Interviewer: What chemical problem does this site pose?

Designer: A binder has to satisfy charged and greasy surfaces side by side. The target, a DUF4258 domain-containing protein from Campylobacterota, presents a group of arginines, an aromatic patch and an acidic loop. Our binder is a nanobody. Every structure and outcome here is computed, with no binding measurement behind it.

Interviewer: The target sequence is: MREAVYIGNIEWRQHALERMLQRGISRNEVKLAIQNGEILERYESDIPFPGALFFHFFTKTIHVVASFDEEEKRIYIITAYIPNNEYFDDDLKTRRRDEN

The starting nanobody, numbered sequentially rather than by an antibody scheme, is: QVQLVESGGGLVQPGGSLRLSCAASGFTFSIYSMGWFRQDPGKEREFVAALSGLFGNTAYADSVKGRFTISRDNAKNTLYLQMNNPKPEDTAVYYCARDDDVTVSRRAEYYDYWGQGTQVTVSS

In silico complex, binder last:
């Protein structure tokens, strides 16, 4: 995944871009999260490609969900959002137990 | 393959109750938002309810708020719609759908996978 960011091989889904605009998250912030961020969760069974949840803090904390095409070395941005303490512990990395 | 399979539809009397289920497979159930939509023949699909996988918050159409409850069981990869006090206007085919985002959406075009639907008929 990090290699694809370095060579600019990123596919931005239209809905992801719309949500990023609404949430005030730039493309550069998402790139930094994939390059330098921490992988919090891996989604090995996701279709068509496996995915991961990234955490990053620079000026604000963001989470990024992305999937990775290993053959093409391409990253697909699924979504990006600003986490909050309602659903994550104080570190904004560890999920609170899902009771629903 | 992502699969969504609805069940639990049928005939119900007004004021009764019915519980719909949606069995999900092929994706990480606990993060994606999911929703219920319904459709009468010749009409567009109508939003009913949605639930965020990651955040657990919900949204409801005004017409069902206070009567229907969306919920899930992550251990069973199953989404539910509890339909209390159904009315004849609730008669429709009900569809389960998955959003590719972690927050709820009322717009059908944000949902990329759909079930086959289950018929609910509320007797008049």
């Amino acid at each position: 995944m990090r290699e694809a960011v370095y060579i600019g091989n990123i596919e931005w889904r239209q809905h992801a871009l719309e949500r990023m605009l609404q949430r005030g998250i730039s493309r550069n912030e998402v790139k930094l999260a994939i390059q330098n961020g921490e992988i919090l969760e891996r989604y090995e069974s996701d279709i068509p490609f496996p995915g991961a949840l990234f955490f990053h803090f620079f000026t604000k904390t963001i989470h990024v969900v992305a999937s990775f095409d290993e053959e093409e070395k391409r990253i697909y941005i699924i979504t990006a959002y600003i986490p909050n303490n309602e659903y994550f512990d104080d570190d904004l990395k560890t999920r609170r137990r899902d009771e629903n | 393959q992502v699969q969504l399979v609805e069940s639990g539809g049928g005939l119900v009397q007004p004021g009764g109750s019915l519980r719909l289920s949606c069995a999900a497979s092929g994706f990480t159930f606990s993060i994606y938002s999911m929703g219920w939509f319904r459709q009468d023949p010749g009409k567009e699909r109508e939003f009913v309810a949605a639930l965020s996988g990651l955040f657990g918050n919900t949204a409801y159409a005004d017409s069902v708020k206070g009567r229907f409850t969306i919920s899930r069981d992550n251990a069973k990869n199953t989404l539910y719609l509890q339909m209390n006090n159904p009315k004849p206007e609730d008669t429709a085919v009900y569809y389960c759908a998955r959003d590719d985002d972690v927050t709820v959406s009322r717009r059908a075009e944000y949902y990329d996978y759909w079930g086959q639907g289950t018929q609910v008929t509320v007797s008049s």

How do they meet?

Designer: CDR1 lies against target Tyr43 and Asp46, CDR2 covers the aromatic patch around target Tyr81, and aspartates in CDR3 pair with target Arg13, Arg19 and Arg23.

Interviewer: What does Thr28Ala/Phe55Ser do to the nanobody?

Designer: It ranks worse, so we keep the start. In CDR1, Thr28 hydrogen-bonds to target Asp46; in CDR2, Phe55 rests on target Tyr81 and Tyr87. The variant cannot be placed reliably, and losing either the hydroxyl or the ring could be responsible.

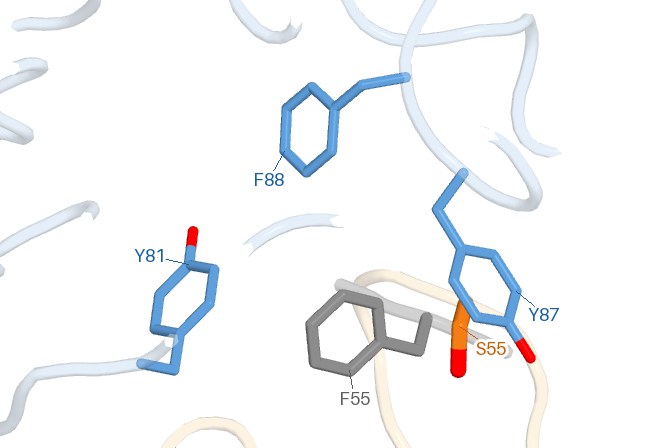
Phe55Ser laid onto the earlier pose near target Tyr81, Tyr87 and Phe88, with the old side chain gray, the new orange and target residues blue. Only one of the repeated predictions is pictured each time, with dashes for its possible hydrogen bonds; the discussion ignores those that don't recur across predictions.

Interviewer: And Gly26Phe/Asn57Asp?

Designer: The modelled interaction gets stronger, and this becomes the working design. In CDR2, Asp57 lies against target Tyr87 and hydrogen-bonds to it, where asparagine only grazed it. Phe26 in CDR1 just brushes target Ile47 and Pro48. The binder also shifts, bringing its Tyr32 onto target Ile78 and its Thr28 off target Tyr43, so neither substitution takes sole credit.

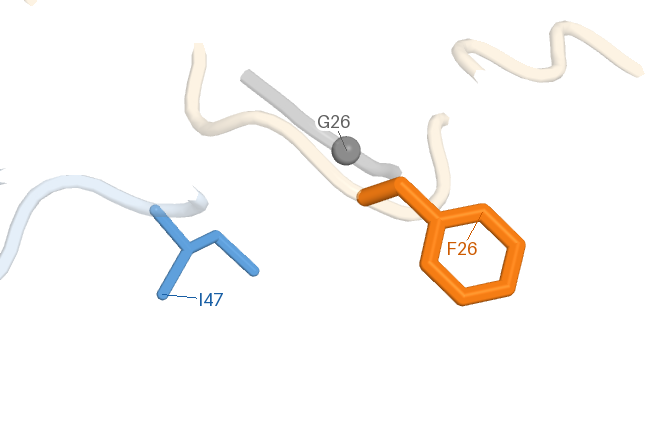
Gly26Phe beside target Ile47, with the old binder laid onto the new pose.

Interviewer: What about Thr28Ile/Tyr32Trp/Leu54Gln/Asp100Thr?

Designer: That set is expected to hurt, and its placement is uncertain. It removes the hydroxyl at 28 and the charge that pairs with target Arg13, while making polar a CDR2 leucine that touches target Tyr43 and Arg95. Any of the substitutions might contribute.

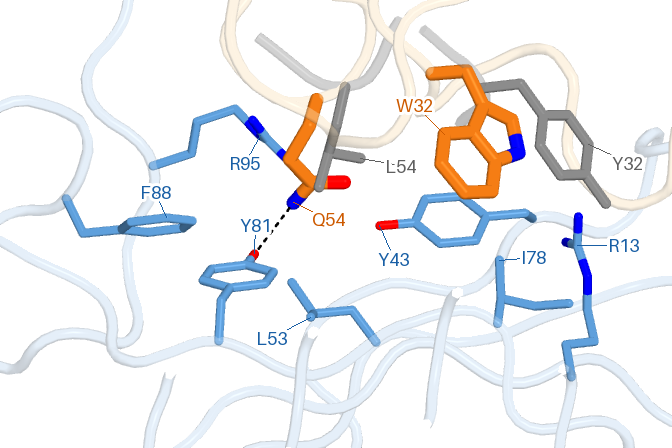
Leu54Gln and Tyr32Trp amid target Tyr43, Ile78, Tyr81 and Arg95.

Interviewer: How does Phe55Tyr fare?

Designer: It is predicted to be tolerated, without gain, so phenylalanine stays. Phe55 contacts target Tyr81, Tyr87 and Phe88, while tyrosine holds only Tyr87. Keeping an aromatic ring may be enough.

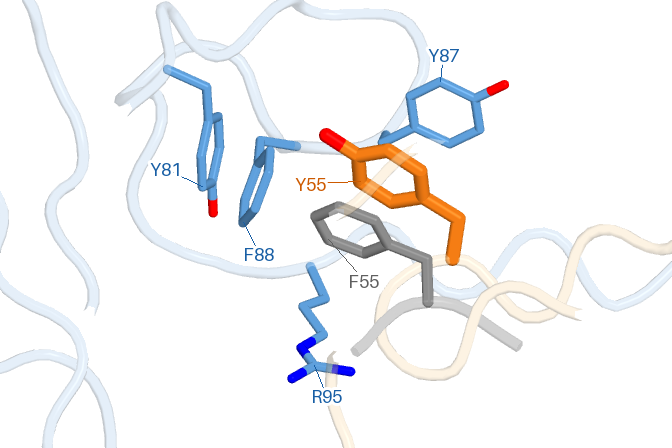
Phe55Tyr with target Tyr81, Tyr87, Phe88 and Arg95.

Interviewer: Take Tyr32Trp/Asp100Glu/Asp101Pro/Tyr110Asn.

Designer: It ranks better and is carried forward. In CDR3, Glu100 gives up the aspartate's pairing with target Arg13 and takes over Asp101's role, forming salt bridges to target Arg19 and Arg23 and a hydrogen bond to Thr79. Its extra reach plausibly frees position 101, where proline now meets target Ile78. Trp32 keeps CDR1's contact with that isoleucine, and Asn110 engages target Arg19, which tyrosine only skimmed. The gain belongs to the whole set.

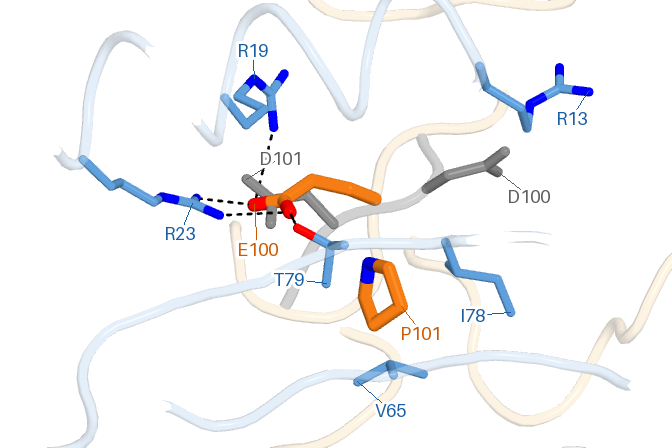
Asp100Glu and Asp101Pro near target Arg13, Arg19, Arg23, Ile78 and Thr79.

Interviewer: What happens with Thr103Phe?

Designer: The modelled interaction gets much weaker. This CDR3 threonine hardly reaches target Arg19 and Arg23, whereas phenylalanine presses against target Arg23, Tyr81 and Tyr87. Binder Phe55 meanwhile loses target Tyr81, so the new ring may compete for a patch already occupied. Extra contacts need not improve a design.

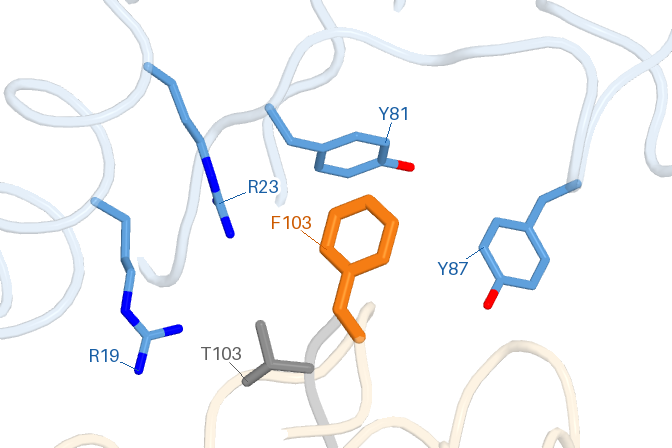
Thr103Phe with target Arg19, Arg23, Tyr81 and Tyr87.

Interviewer: And Trp32Tyr/Phe55Pro/Ser105Ala/Asn110Tyr?

Designer: It ranks far worse, with no dependable structure. Proline removes the ring from the target's aromatic patch and constrains the CDR2 backbone, making it a likely culprit. Ser105 in CDR3 has no steady contact to lose, but the reversions at 32 and 110 could matter too.

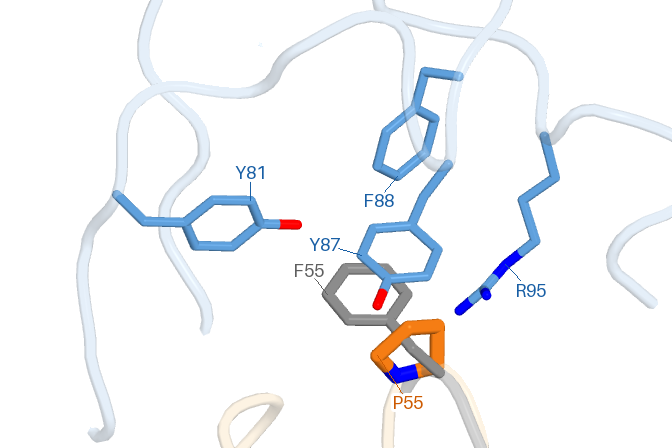
Phe55Pro laid onto the earlier pose near target Tyr81, Tyr87 and Phe88.

Interviewer: What does Val104Gly do?

Designer: It is predicted to be advantageous and joins the working design. Neither residue at this CDR3 position touches the target steadily, so direct contacts don't explain it. Elsewhere, binder Thr28 gains hydrogen bonds to the backbone of target Ile47, and binder Leu54 settles on target Tyr81. Perhaps glycine's flexibility lets the loops seat more comfortably.

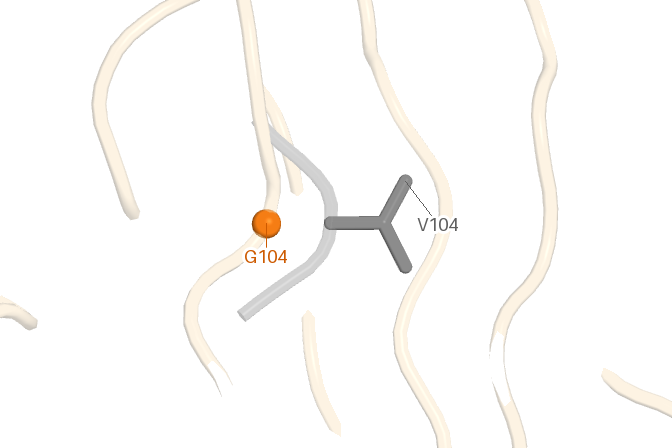
Val104Gly, with no target residue close enough to draw.

Interviewer: How about Thr28Tyr/Phe55Leu/Asp57Gly/Asp112Glu?

Designer: That is expected to hurt badly, and no convincing arrangement emerges. It alters the residues facing the target's Ile47 loop and aromatic patch, and lengthens CDR3's Asp112, which pairs with target Arg13. With all three binder loops changed, the cause stays open.

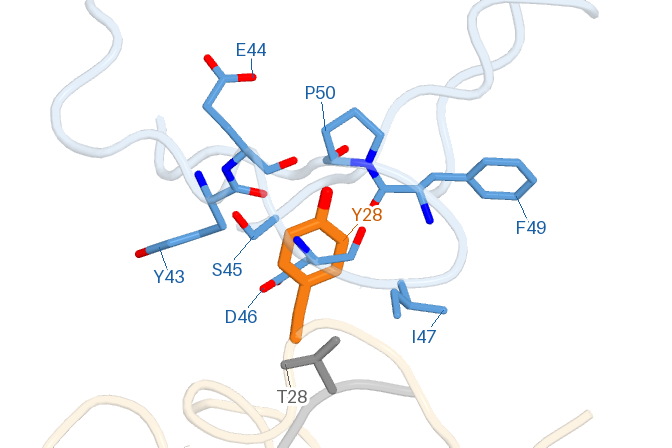
Thr28Tyr laid onto the earlier pose near target Tyr43, Asp46 and Ile47.

Interviewer: And Pro101Tyr?

Designer: It ranks far worse. Proline fits against target Ile78 and Thr79, while the tyrosine variant has no trustworthy placement. The spot may need a compact residue, or proline's rigidity may help aim the neighboring binder Glu100.

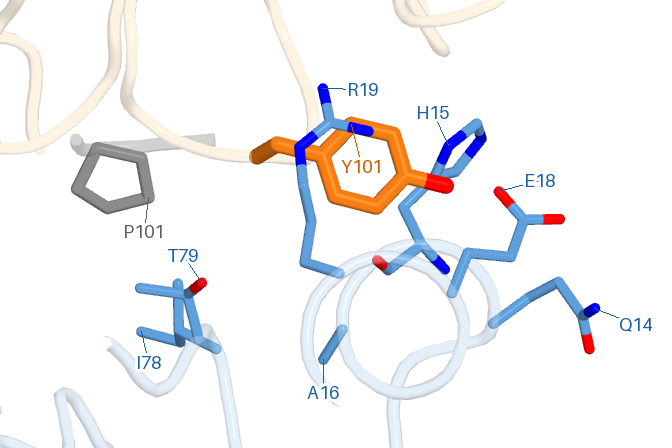
Pro101Tyr laid onto the earlier pose near target His15, Arg19, Ile78 and Thr79.

Interviewer: What comes of Ser30Asp/Leu54Asn?

Designer: The pair is predicted to be severely damaging, leaving the binding geometry unresolved. Ser30 in CDR1 hydrogen-bonds to target Asp46, so an aspartate there could be repelled. Asparagine also replaces the greasy surface that Leu54 offers target Tyr81. Either might explain it.

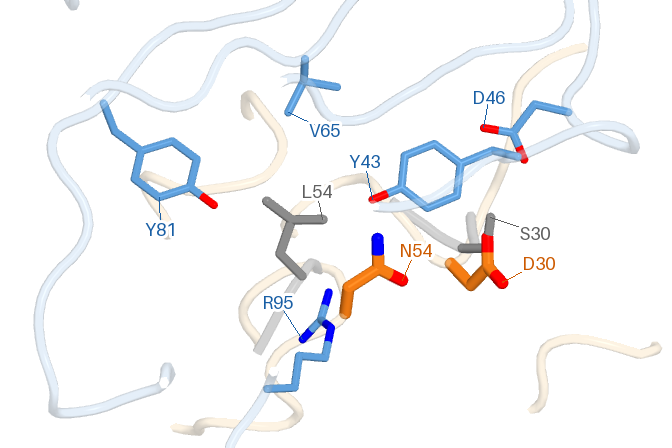
Leu54Asn and Ser30Asp laid onto the earlier pose near target Asp46, Tyr81 and Arg95.

Interviewer: Consider Trp32Asp/Leu54Asp/Phe55Ile/Asn110Asp.

Designer: The modelled interaction becomes far weaker, and the new contacts can't be read reliably. Acids might seem suited to an arginine-rich site, but Trp32 lies against target Arg13 and Ile78, and Leu54 and Phe55 cover the target's aromatics. Burying carboxylates there probably sacrifices packing and carries a cost for shedding water.

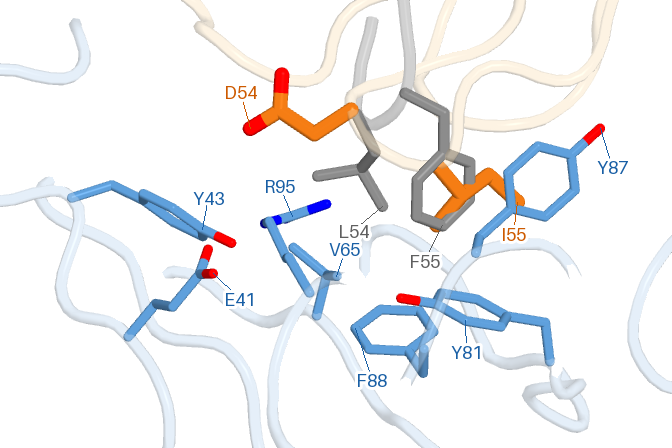
Phe55Ile and Leu54Asp with target Tyr81, Tyr87, Phe88 and Arg95.

Interviewer: What about Phe55Val alone?

Designer: It ranks far worse, without a credible docking. Valine is hydrophobic, but probably too short to span target Tyr81, Tyr87 and Phe88 as phenylalanine does. Since tyrosine is tolerated, a broad ring seems to be what counts.

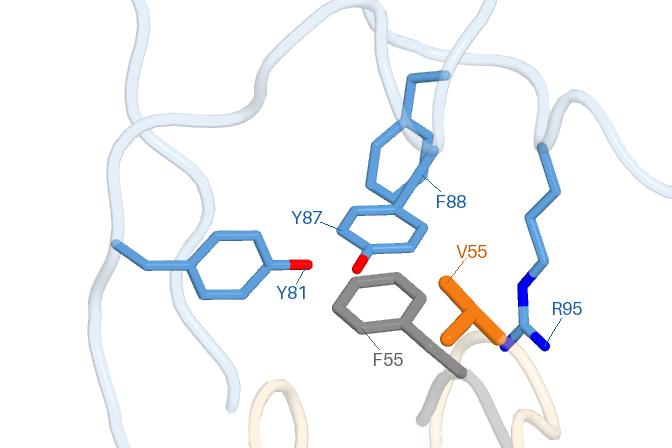
Phe55Val with target Tyr81, Tyr87, Phe88 and Arg95.

Interviewer: And Thr28Tyr alone?

Designer: This is expected to hurt greatly. Threonine nestles against target Asp46 and hydrogen-bonds to the Ile47 backbone. The variant's position is uncertain, but tyrosine's bulk and distant hydroxyl likely prevent that close approach.

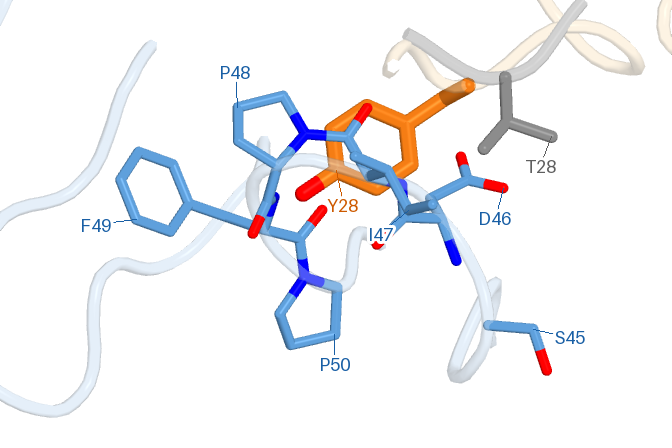
Thr28Tyr laid onto the earlier pose beside target Asp46, Ile47 and Pro48.

Interviewer: How does Asp57Thr compare?

Designer: It ranks about the same, so aspartate stays. Threonine still leans on target Tyr87, losing the hydrogen bond but also the like charge near target Glu86. Those effects may cancel.

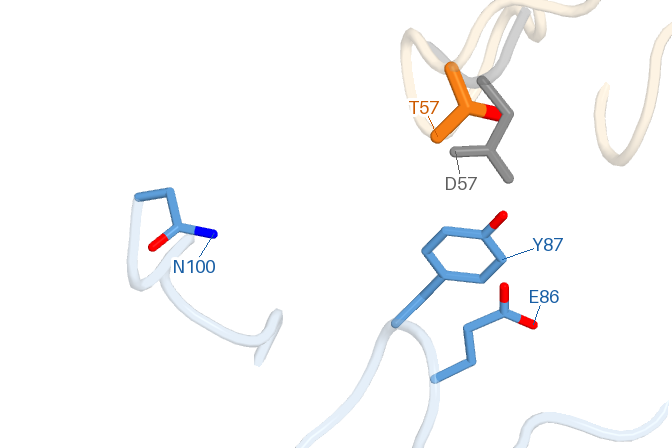
Asp57Thr with target Glu86, Tyr87 and Asn100.

Interviewer: What of Phe27Tyr/Leu54Phe/Asp57Thr/Val102Leu?

Designer: The prediction is that it is very damaging. In CDR1, Phe27 scarcely meets the target, whereas Tyr27 reaches target Arg13, Phe49 and Ile78, among others. In CDR3, Leu102 extends beyond target Tyr81 to Tyr87 and Phe88. But the binder shifts, its Thr28 loses the bonds to target Ile47, and its Trp32 leaves target Arg13. The added bulk may push it out of register.

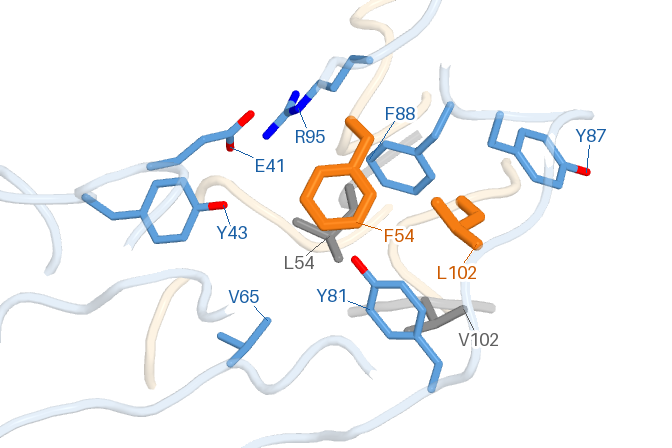
Leu54Phe and Val102Leu amid target Tyr81, Tyr87, Phe88 and Arg95.

Interviewer: And Leu54Ile/Glu100Asp/Pro101Asp/Val102Leu?

Designer: It ranks far worse and yields no reliable complex. The set shortens the acid serving target Arg19 and Arg23, puts charge where proline meets target Ile78, and reshapes residues touching target Tyr81. Their effects can't be separated.

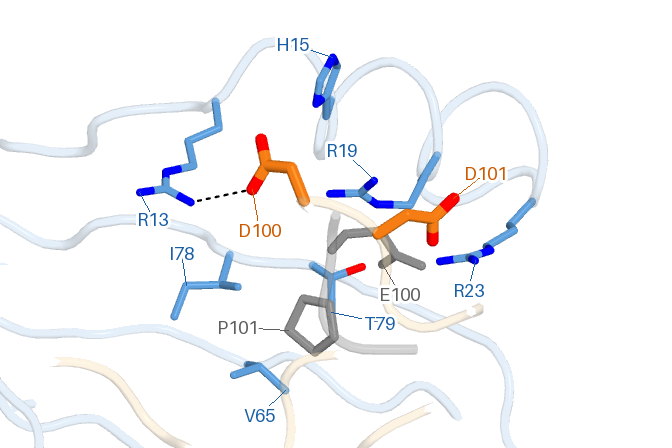
Glu100Asp and Pro101Asp near target Arg19, Arg23, Ile78 and Thr79.

Interviewer: What happens with Phe26Gly/Trp32Tyr/Glu100Asp/Asn110Tyr?

Designer: The modelled interaction gets much weaker. Asp100 keeps the salt bridge to target Arg23 but loses the one to Arg19, and Tyr110 only grazes target His15 and Arg19, which asparagine engages. Tyr32 still meets target Ile78, and position 26 remains peripheral. This fits a need for glutamate's reach without isolating it.

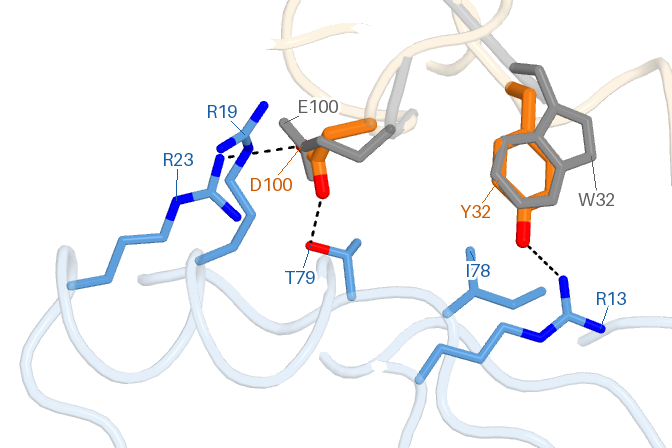
Glu100Asp and Trp32Tyr with target Arg13, Arg19, Arg23 and Ile78.

Interviewer: Which design comes out best?

Designer: The one carrying Gly26Phe/Tyr32Trp/Asn57Asp/Asp100Glu/Asp101Pro/Val104Gly/Tyr110Asn. It ranks far better than the start, with moderate confidence in its predicted interface. Its sequence is: QVQLVESGGGLVQPGGSLRLSCAASFFTFSIWSMGWFRQDPGKEREFVAALSGLFGDTAYADSVKGRFTISRDNAKNTLYLQMNNPKPEDTAVYYCARDEPVTGSRRAENYDYWGQGTQVTVSS

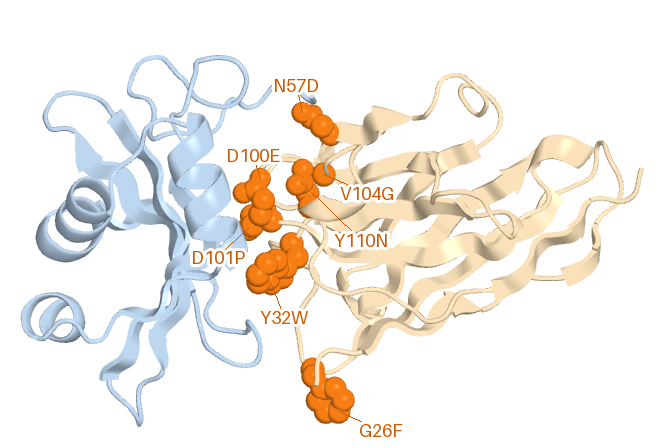
The final complex, with the target pale blue, the binder pale orange and side chains that differ from the start as orange spheres.

Interviewer: So what does this target want from a binder?

Designer: The predictions favor small hydroxyl residues, Thr28 and Ser30, beside the target's Asp46 loop, and an aromatic ring at 55, alongside Leu54 and Val102, on its aromatic patch. Position 57 accepts aspartate or threonine. The target's arginines are met by binder Asp99, Glu100 and Asp112, with Glu100 favored as part of a set with Trp32, compact Pro101 and Asn110. Glycine is preferred to valine at 104, apparently for indirect reasons.

They disfavor large rings at 28, 101 and 103, and losing the ring at 55. Less certainly, because the evidence comes from combined substitutions, they argue against acids at 30 and 32 and polar side chains at 54.